Designing a minibinder against a bacterial DUF4180 protein

The target is a bacterial protein containing a DUF4180 domain.

Target sequence: MDRSIEIRGRRVLLCAEDGPLLASERDIGEFLGAAWAEEAGLVVIPVARLSDDFFRLSTRLAGEVAQKFVNYRLQLAIIGDISRWSAESKALRDFVHEANQGQALWFLNDMNALEQRLAGAAAKP

Its site is mostly helical. One stretch presents L32, W36 and the glycines G29 and G33, and another supplies K68 and Y72. Charged residues nearby include E30, E39 and R73. The binder has 65 residues and meets the site with two helices.

Starting binder: SLEDMSPEGREMLRQALRQAMGMLARKLNELERNGPDSLSPEERRDYLVMLEVFFELAETRAQMQ

Structure prediction before any mutation:
């Protein structure tokens, strides 16, 4: 089950690998609601909870998810190996690179990478 | 006042606020799904009030920390 944890003083909603997919815009509300119910400012979604459509940029699902999280004052980290989609899409590789330069949406290999990323951001307001 | 509450009462209030904020976020997202133009004038008024309340409660909860 999804659970709330604390990493480097940040309350994080860690979504379980088993559970309903985020496959369309209608699925976003459950993640937003769970984060706010747990007082989590950062949501971690493992790749196993995301549909292929999330990684197909032409569906606009990834962009819609990112915009909703920004609007609701939430950060989002996708954890896991995305090479089966990124190997075949330069657009996805560029999107991931640009997202990882910002603060709203990160694509990271594992939880250790997330913890390191949060350690680097700890001095910011 | 929150500071006068027992630890148990304060925790129960926090849990109620957590549930309310989660429900409000889900409802606000549902109303936003088809865009603001899809709402009747009355629905839009209710949505804007609910959105204001949501972020006011978010500020209040932050001050409880």
């Amino acid at each position: 089950m999804d659970r709330s944890i604390e990493i480097r003083g940040r309350r994080v909603l860690l979504c379980a690998e088993d559970g309903p997919l985020l496959a369309s815009e209608r699925d976003i509300g459950e993640f937003l609601g769970a984060a706010w119910a747990e007082e989590a400012g950062l949501v971690v979604i493992p790749v196993a909870r995301l549909s292929d459509d999330f990684f197909r940029l032409s569906t606009r699902l990834a962009g819609e998810v990112a915009q909703k999280f920004v609007n609701y004052r939430l950060q989002l980290a996708i954890i896991g190996d995305i090479s089966r989609w990124s190997a075949e899409s330069k657009a996805l590789r560029d999107f991931v690179h640009e997202a990882n330069q910002g603060q709203a949406l990160w694509f990271l290999n594992d939880m250790n990478a997330l913890e390191q990323r949060l350690a680097g951001a700890a001095a910011k307001p | 006042s929150l500071e006068d509450m027992s630890p148990e009462g304060r925790e129960m209030l926090r849990q109620a606020l957590r549930q309310a904020m989660g429900m409000l976020a889900r409802k606000l997202n549902e109303l936003e799904r088809n865009g603001p133009d899809s709402l009747s004038p009355e629905e839009r008024r209710d949505y804007l009030v609910m959105l204001e309340v949501f972020f006011e409660l978010a500020e209040t909860r932050a001050q409880m920390q």

All structures and outcomes here are computed rather than measured, and real binding may differ. Substitutions always refer to the binder and are made on the current lead, the best design so far.

Where does the design with R26K, L28M, N29G and R33Q stand relative to the starting binder?

Prediction: Behind it. In the binder's first helix, R26 forms a salt bridge with target E30, L28 touches target Y72, N29 hydrogen-bonds to target K68, and R33 lies against target R26. Glycine cannot make that side-chain bond and may loosen the helix, but the variant has no reliable pose to confirm this.

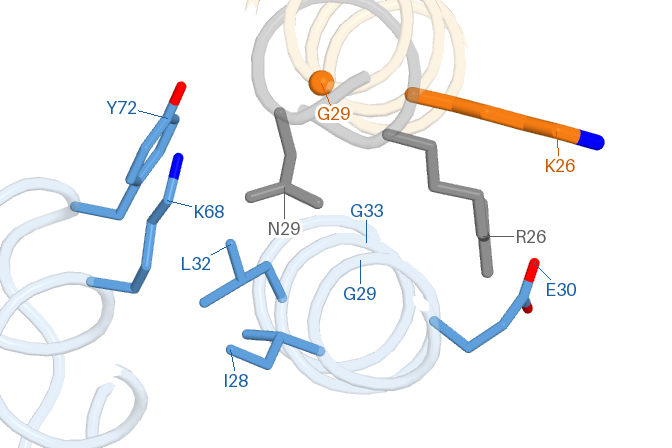
N29G and R26K laid onto the earlier pose, with old side chains gray, new ones orange and target residues, including E30, K68 and Y72, blue. Here and below, any dashes link polar atoms that lie close in one sampled model; some don't hold up in repeat predictions, and the text doesn't count them.

Should I expect R26L, E32Q, F55Q and R61N to leave binding intact, or change it?

Prediction: Change it, for the worse. The substitutions remove the charges that pair with target E30, K68 and E39, along with the ring resting on target R73. These losses plausibly add up, though the new contacts are uncertain.

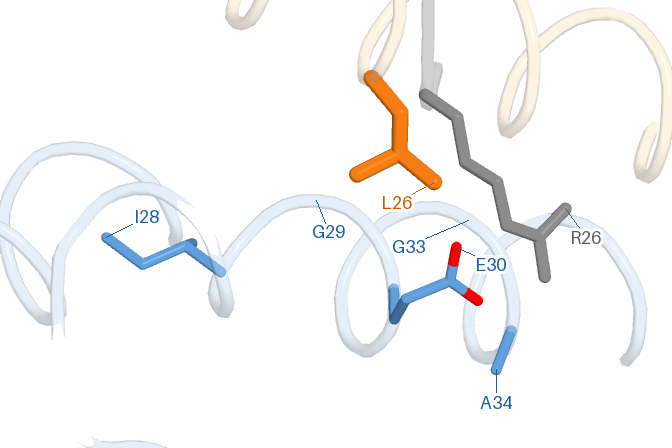
R26L laid onto the earlier pose, near target E30 and G33.

Is A20E favourable or unfavourable for binding?

Prediction: Favourable, and A20E is carried forward. Neither alanine nor glutamate at this first-helix position touches the target consistently, so the contacts do not explain the gain.

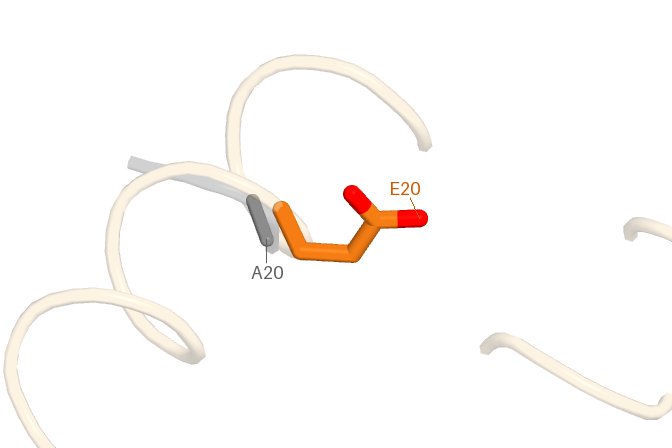
A20E, with no target residue close enough to draw.

Do R14H, L28S and F54E leave binding increased, decreased or unchanged?

Prediction: Greatly decreased. In the current lead, R14 pairs with target E39, L28 touches target Y72, and F54, on the second helix, lies against target W36 and Y72. The variant cannot be placed reliably, but serine and glutamate are probably poor covers for those aromatic rings.

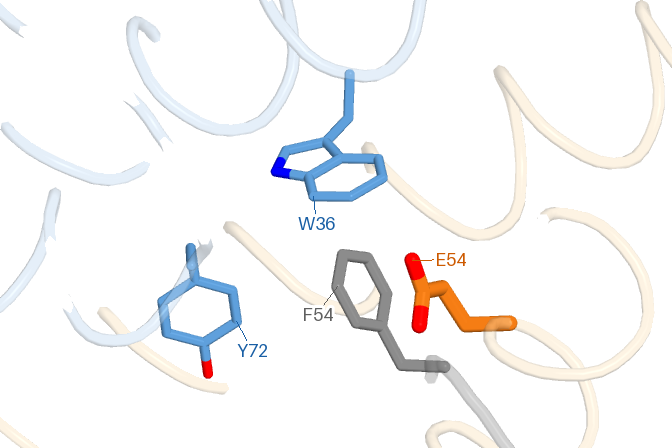
F54E laid onto the earlier pose, beside target W36 and Y72.

What is the expected binding outcome of R14H with N29T?

Prediction: Probably improved binding, and both are kept. H14 replaces the salt bridge to target E39 with a hydrogen bond. T29 gives up the bond to target K68 and the contact with I28, but stays on G29 and L32 and reaches Y72. Elsewhere, binder Q65 gains a hydrogen bond to target E39, while binder A25 eases off target L32. Threonine's methyl group may suit this largely nonpolar patch, though neither substitution is tested alone.

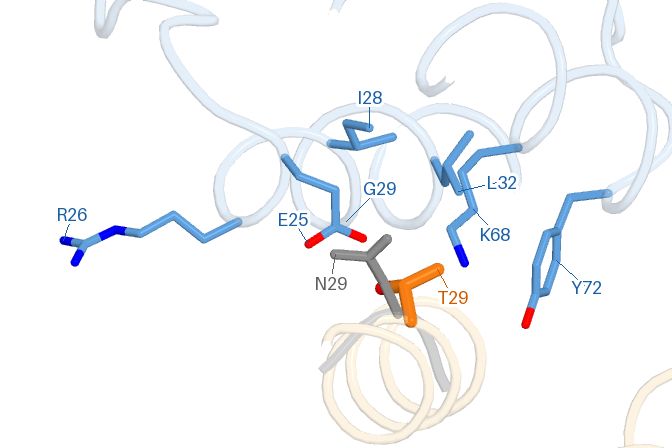
N29T among target G29, L32, K68 and Y72.

Where does the T29M design stand relative to the current lead?

Prediction: Far behind it. Threonine sits against target G29, L32 and Y72, whereas the longer, more flexible methionine yields no dependable pose in this background. The contacts do not reveal why.

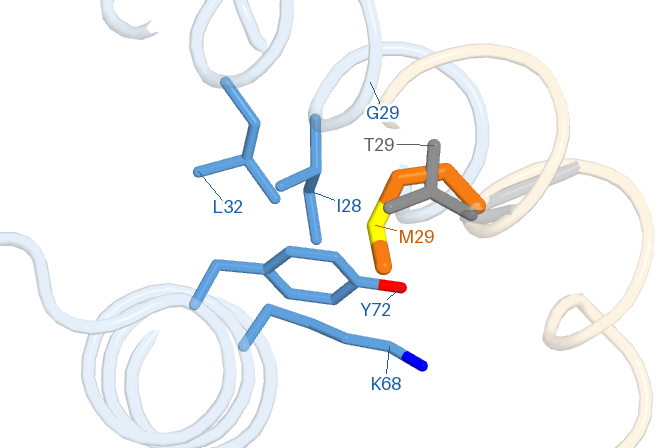
T29M near target I28, G29, L32, K68 and Y72.

Should I expect A25M and R61L to preserve binding, or change it?

Prediction: Change it, much for the worse. Binder A25 only grazes target L32, G33, W36 and Y72, while binder R61 bonds to the backbone of target W36 and pairs with E39. The variant docks differently, with M25 on target E98, Q101 and G102, and L61 on target A91. Methionine may overfill the original space, and leucine cannot replace arginine's polar bonds.

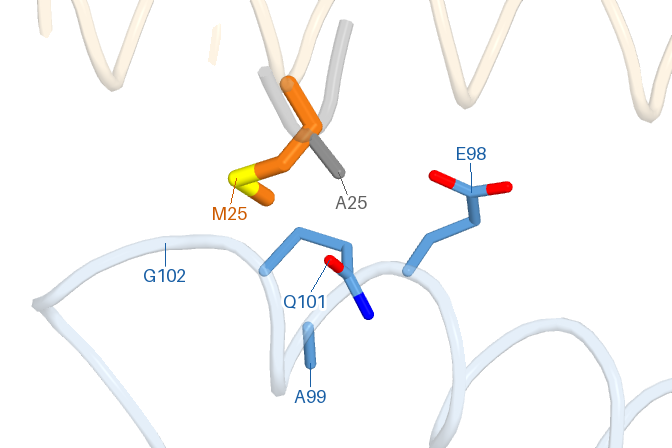
A25M near target E98, Q101 and G102, with the old binder laid onto the new pose.

Is the combination of A25V, T29M and R61Q favourable or unfavourable?

Prediction: Favourable, and all three join the current lead. V25 settles against target L32, G33, W36 and Y72, which alanine scarcely reaches. M29 keeps threonine's partners and adds target I28 and K68. Q61 still touches target E39 but loses the salt bridge and the hold on W36, and binder H14 loses its bond to target E39.

Fuller nonpolar packing seems to outweigh the lost polar bonds. Since T29M alone fares badly, its effect apparently depends on its companions, perhaps the valine one helical turn away.

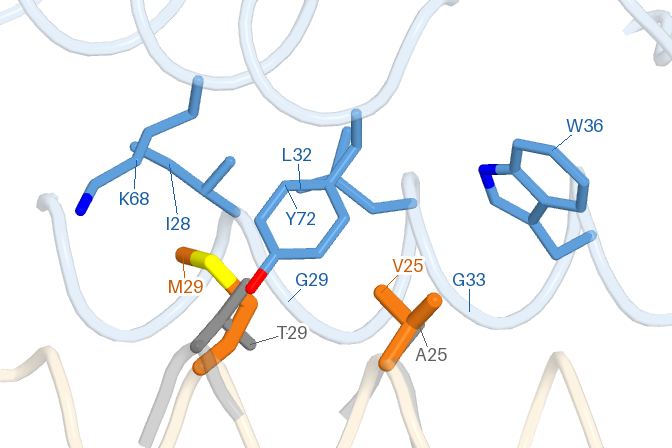
T29M and A25V with target I28, L32, G33, W36 and Y72.

Is binding increased, decreased or unchanged by V25T, R26F, E32K and L51K?

Prediction: Sharply decreased. No trustworthy pose emerges, but the old contacts suggest reasons. V25T puts a hydroxyl in a nonpolar cluster, R26F removes the salt bridge to target E30, and L51K brings charge near target Y72. Binder E32 bonds to target K68 and Y72, so lysine there could turn attraction to K68 into repulsion.

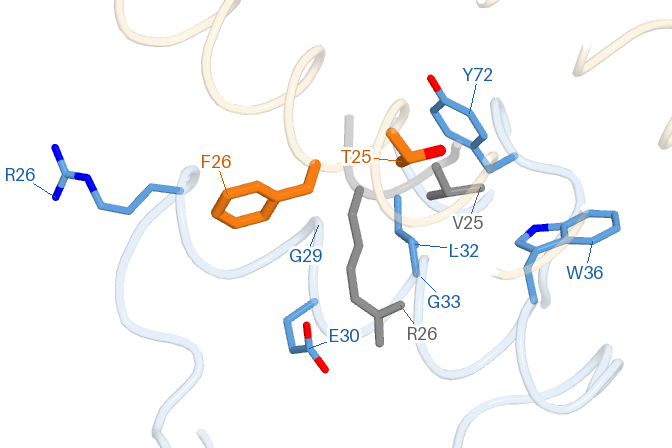
V25T and R26F laid onto the earlier pose, near target E30, L32, W36 and Y72.

What outcome is expected from A58S?

Prediction: Probably diminished binding. Both side chains at this second-helix position rest on target W36. As the contact survives, the likely cost is a polar hydroxyl against a ring better matched by alanine's methyl group.

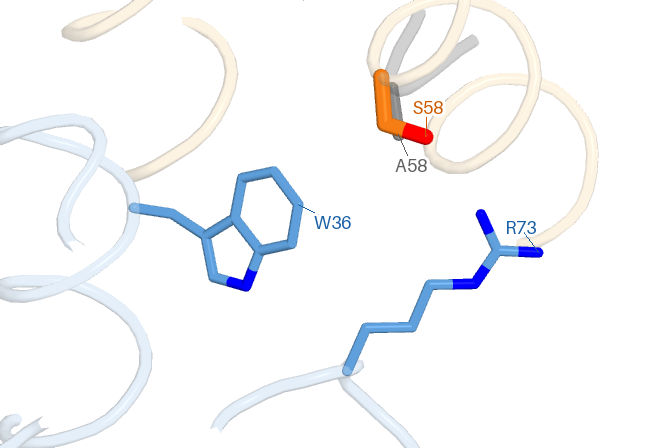
A58S beside target W36 and R73.

Where does the design with R18Q, Q19F, M29F and Q65R stand?

Prediction: Far behind the current lead. Q18 loses contact with target A37 and E38 and trades a salt bridge to E39 for a hydrogen bond, while binder R65 makes the opposite trade. F19 has no steady partner. F29 reaches target E25 but leaves Y72, and binder L28 and F54 also lose that tyrosine. Uncovering target Y72 may be the main cost.

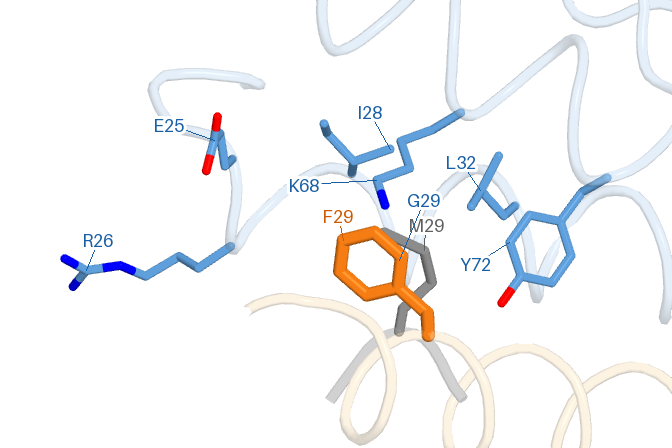
M29F among target E25, I28, L32, K68 and Y72.

Should I expect V25A, P36L and A58M to leave binding intact?

Prediction: No, it changes much for the worse. V25A shrinks a side chain lying against target W36 and Y72, while A58M may crowd W36. Binder P36, in a loop, has no steady contact to lose. Without a reliable new pose, the cause stays uncertain.

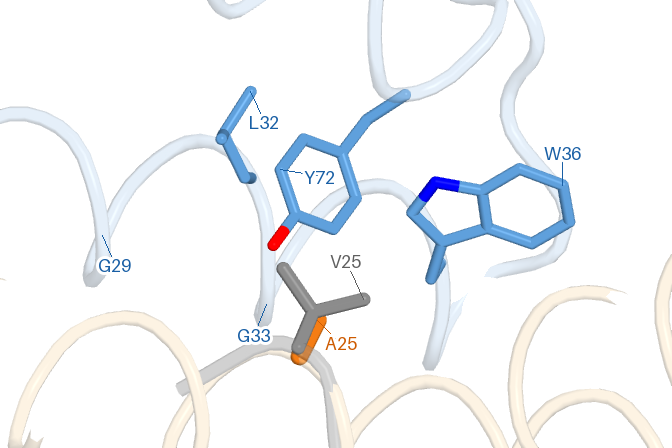
V25A near target L32, G33, W36 and Y72.

Is N34R favourable or unfavourable for binding?

Prediction: Favourable, and it is kept. This first-helix position has no lasting target contact before or after, leaving the improvement unexplained.

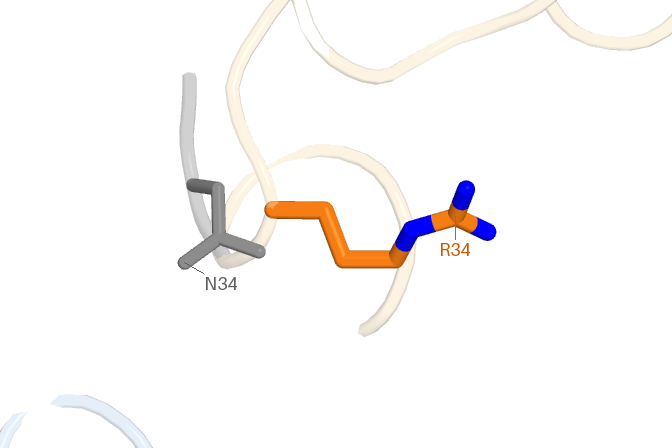
N34R, with no target residue near enough to show.

Does L2F increase binding, decrease it or leave it unchanged?

Prediction: Essentially unchanged, so the current lead stays. Neither side chain engages the target from the binder's N-terminal loop.

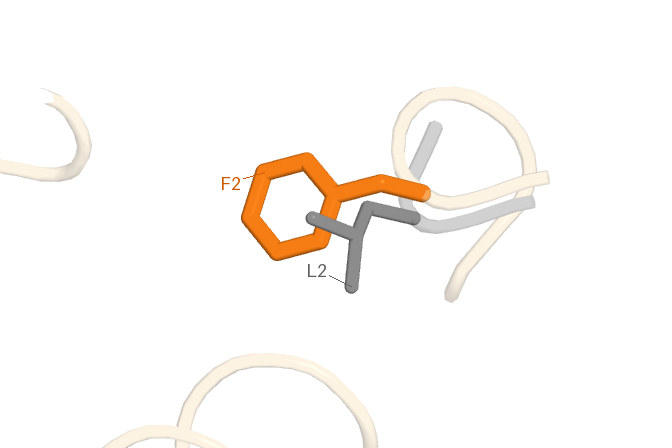
L2F, with no target residue within drawing range.

What is the expected binding outcome of E3R?

Prediction: Probably unchanged binding, and it is not kept. The charge reversal falls in the same loop, where neither residue has a steady target partner.

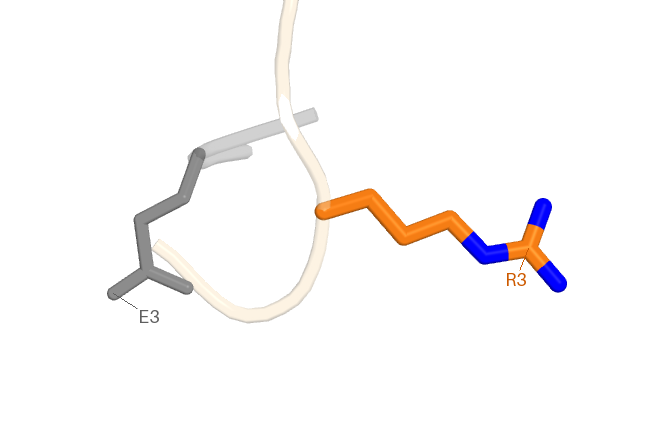
E3R, with the old binder laid onto the new pose and no target residue nearby.

Where does the R33S design stand relative to the current lead?

Prediction: About level, so the current lead stays. Arginine lies against target R26, while serine only brushes target E25 and R26. That contact between two arginines apparently contributes little.

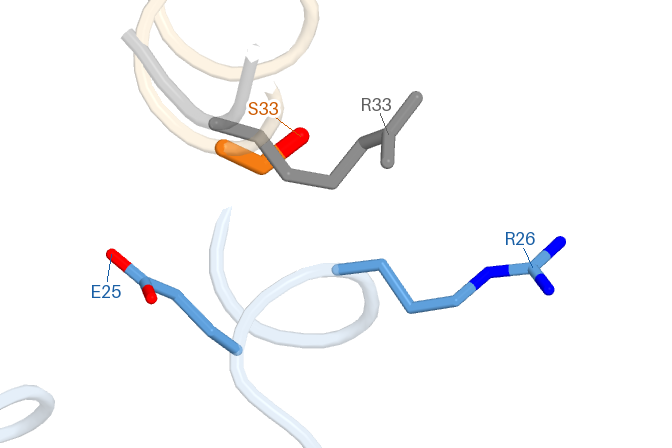
R33S beside target E25 and R26.

Should I expect V25F, L51F, F54W and Q61Y to leave binding intact, or change it?

Prediction: Change it, greatly for the worse. Binder V25 and F54 already meet target W36 and Y72, with L51 skimming target Y72 and Q61 touching target E39. Four larger aromatic side chains may overcrowd this face, although no dependable pose shows it.

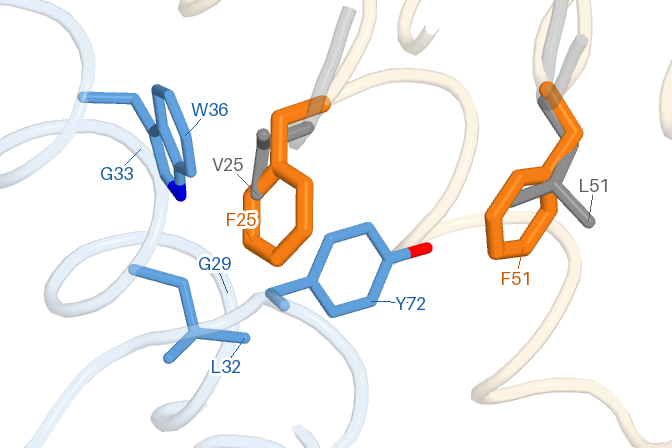
V25F and L51F laid onto the earlier pose, near target L32, W36 and Y72.

Are M21L, L31F, R33S and P36L together favourable or unfavourable?

Prediction: Favourable, and all four are kept. L21 rests on target W36 as methionine does, and S33 now sits against target E25 as well as R26. Binder positions 31 and 36 still lack steady contacts. R33S is neutral alone, and the gain cannot be assigned to any one substitution.

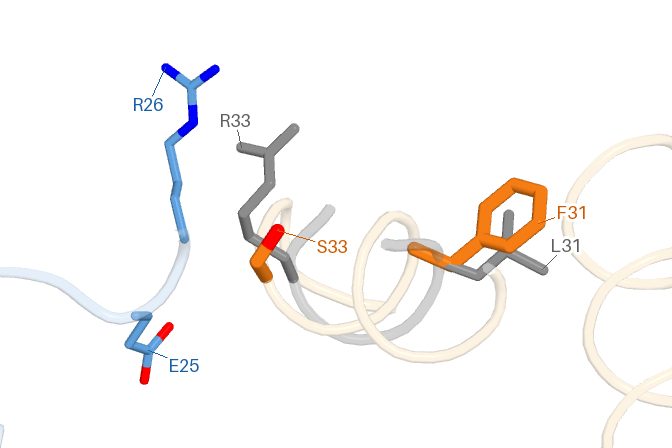
R33S and L31F, with target E25 and R26.

This last design is the best overall, predicted to bind far better than the start and modelled with a confident interface. It carries R14H, A20E, M21L, A25V, N29M, L31F, R33S, N34R, P36L and R61Q.

Final binder: SLEDMSPEGREMLHQALRQELGMLVRKLMEFESRGLDSLSPEERRDYLVMLEVFFELAETQAQMQ

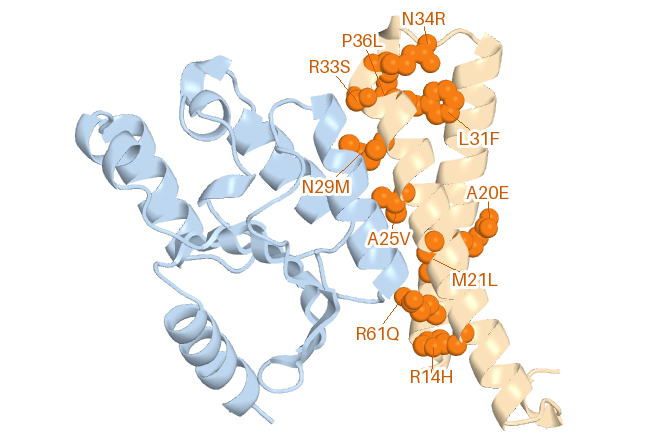
The final complex, with the target pale blue, the binder pale orange and side chains that differ from the start as orange spheres.

The predictions favour a binder that covers target L32, W36 and Y72 with closely fitted nonpolar side chains. On the binder, that means valine at 25 together with methionine at 29, leucines at 21 and 28, phenylalanine at 54 and alanine at 58. Around this core, the favoured designs pair binder R18 with target E39, binder R26 with target E30, and binder E32 with target K68 and Y72. Binder F55 rests on target R73, and glutamines at 61 and 65 meet target E39.

The predictions disfavour serine at binder position 58 and, judging from combined substitutions, polar or oversized residues in the core and the removal or reversal of the charges at 26 and 32. They also favour choosing side chains as a set, since methionine at 29 is a large setback alone but part of an improvement alongside V25 and Q61.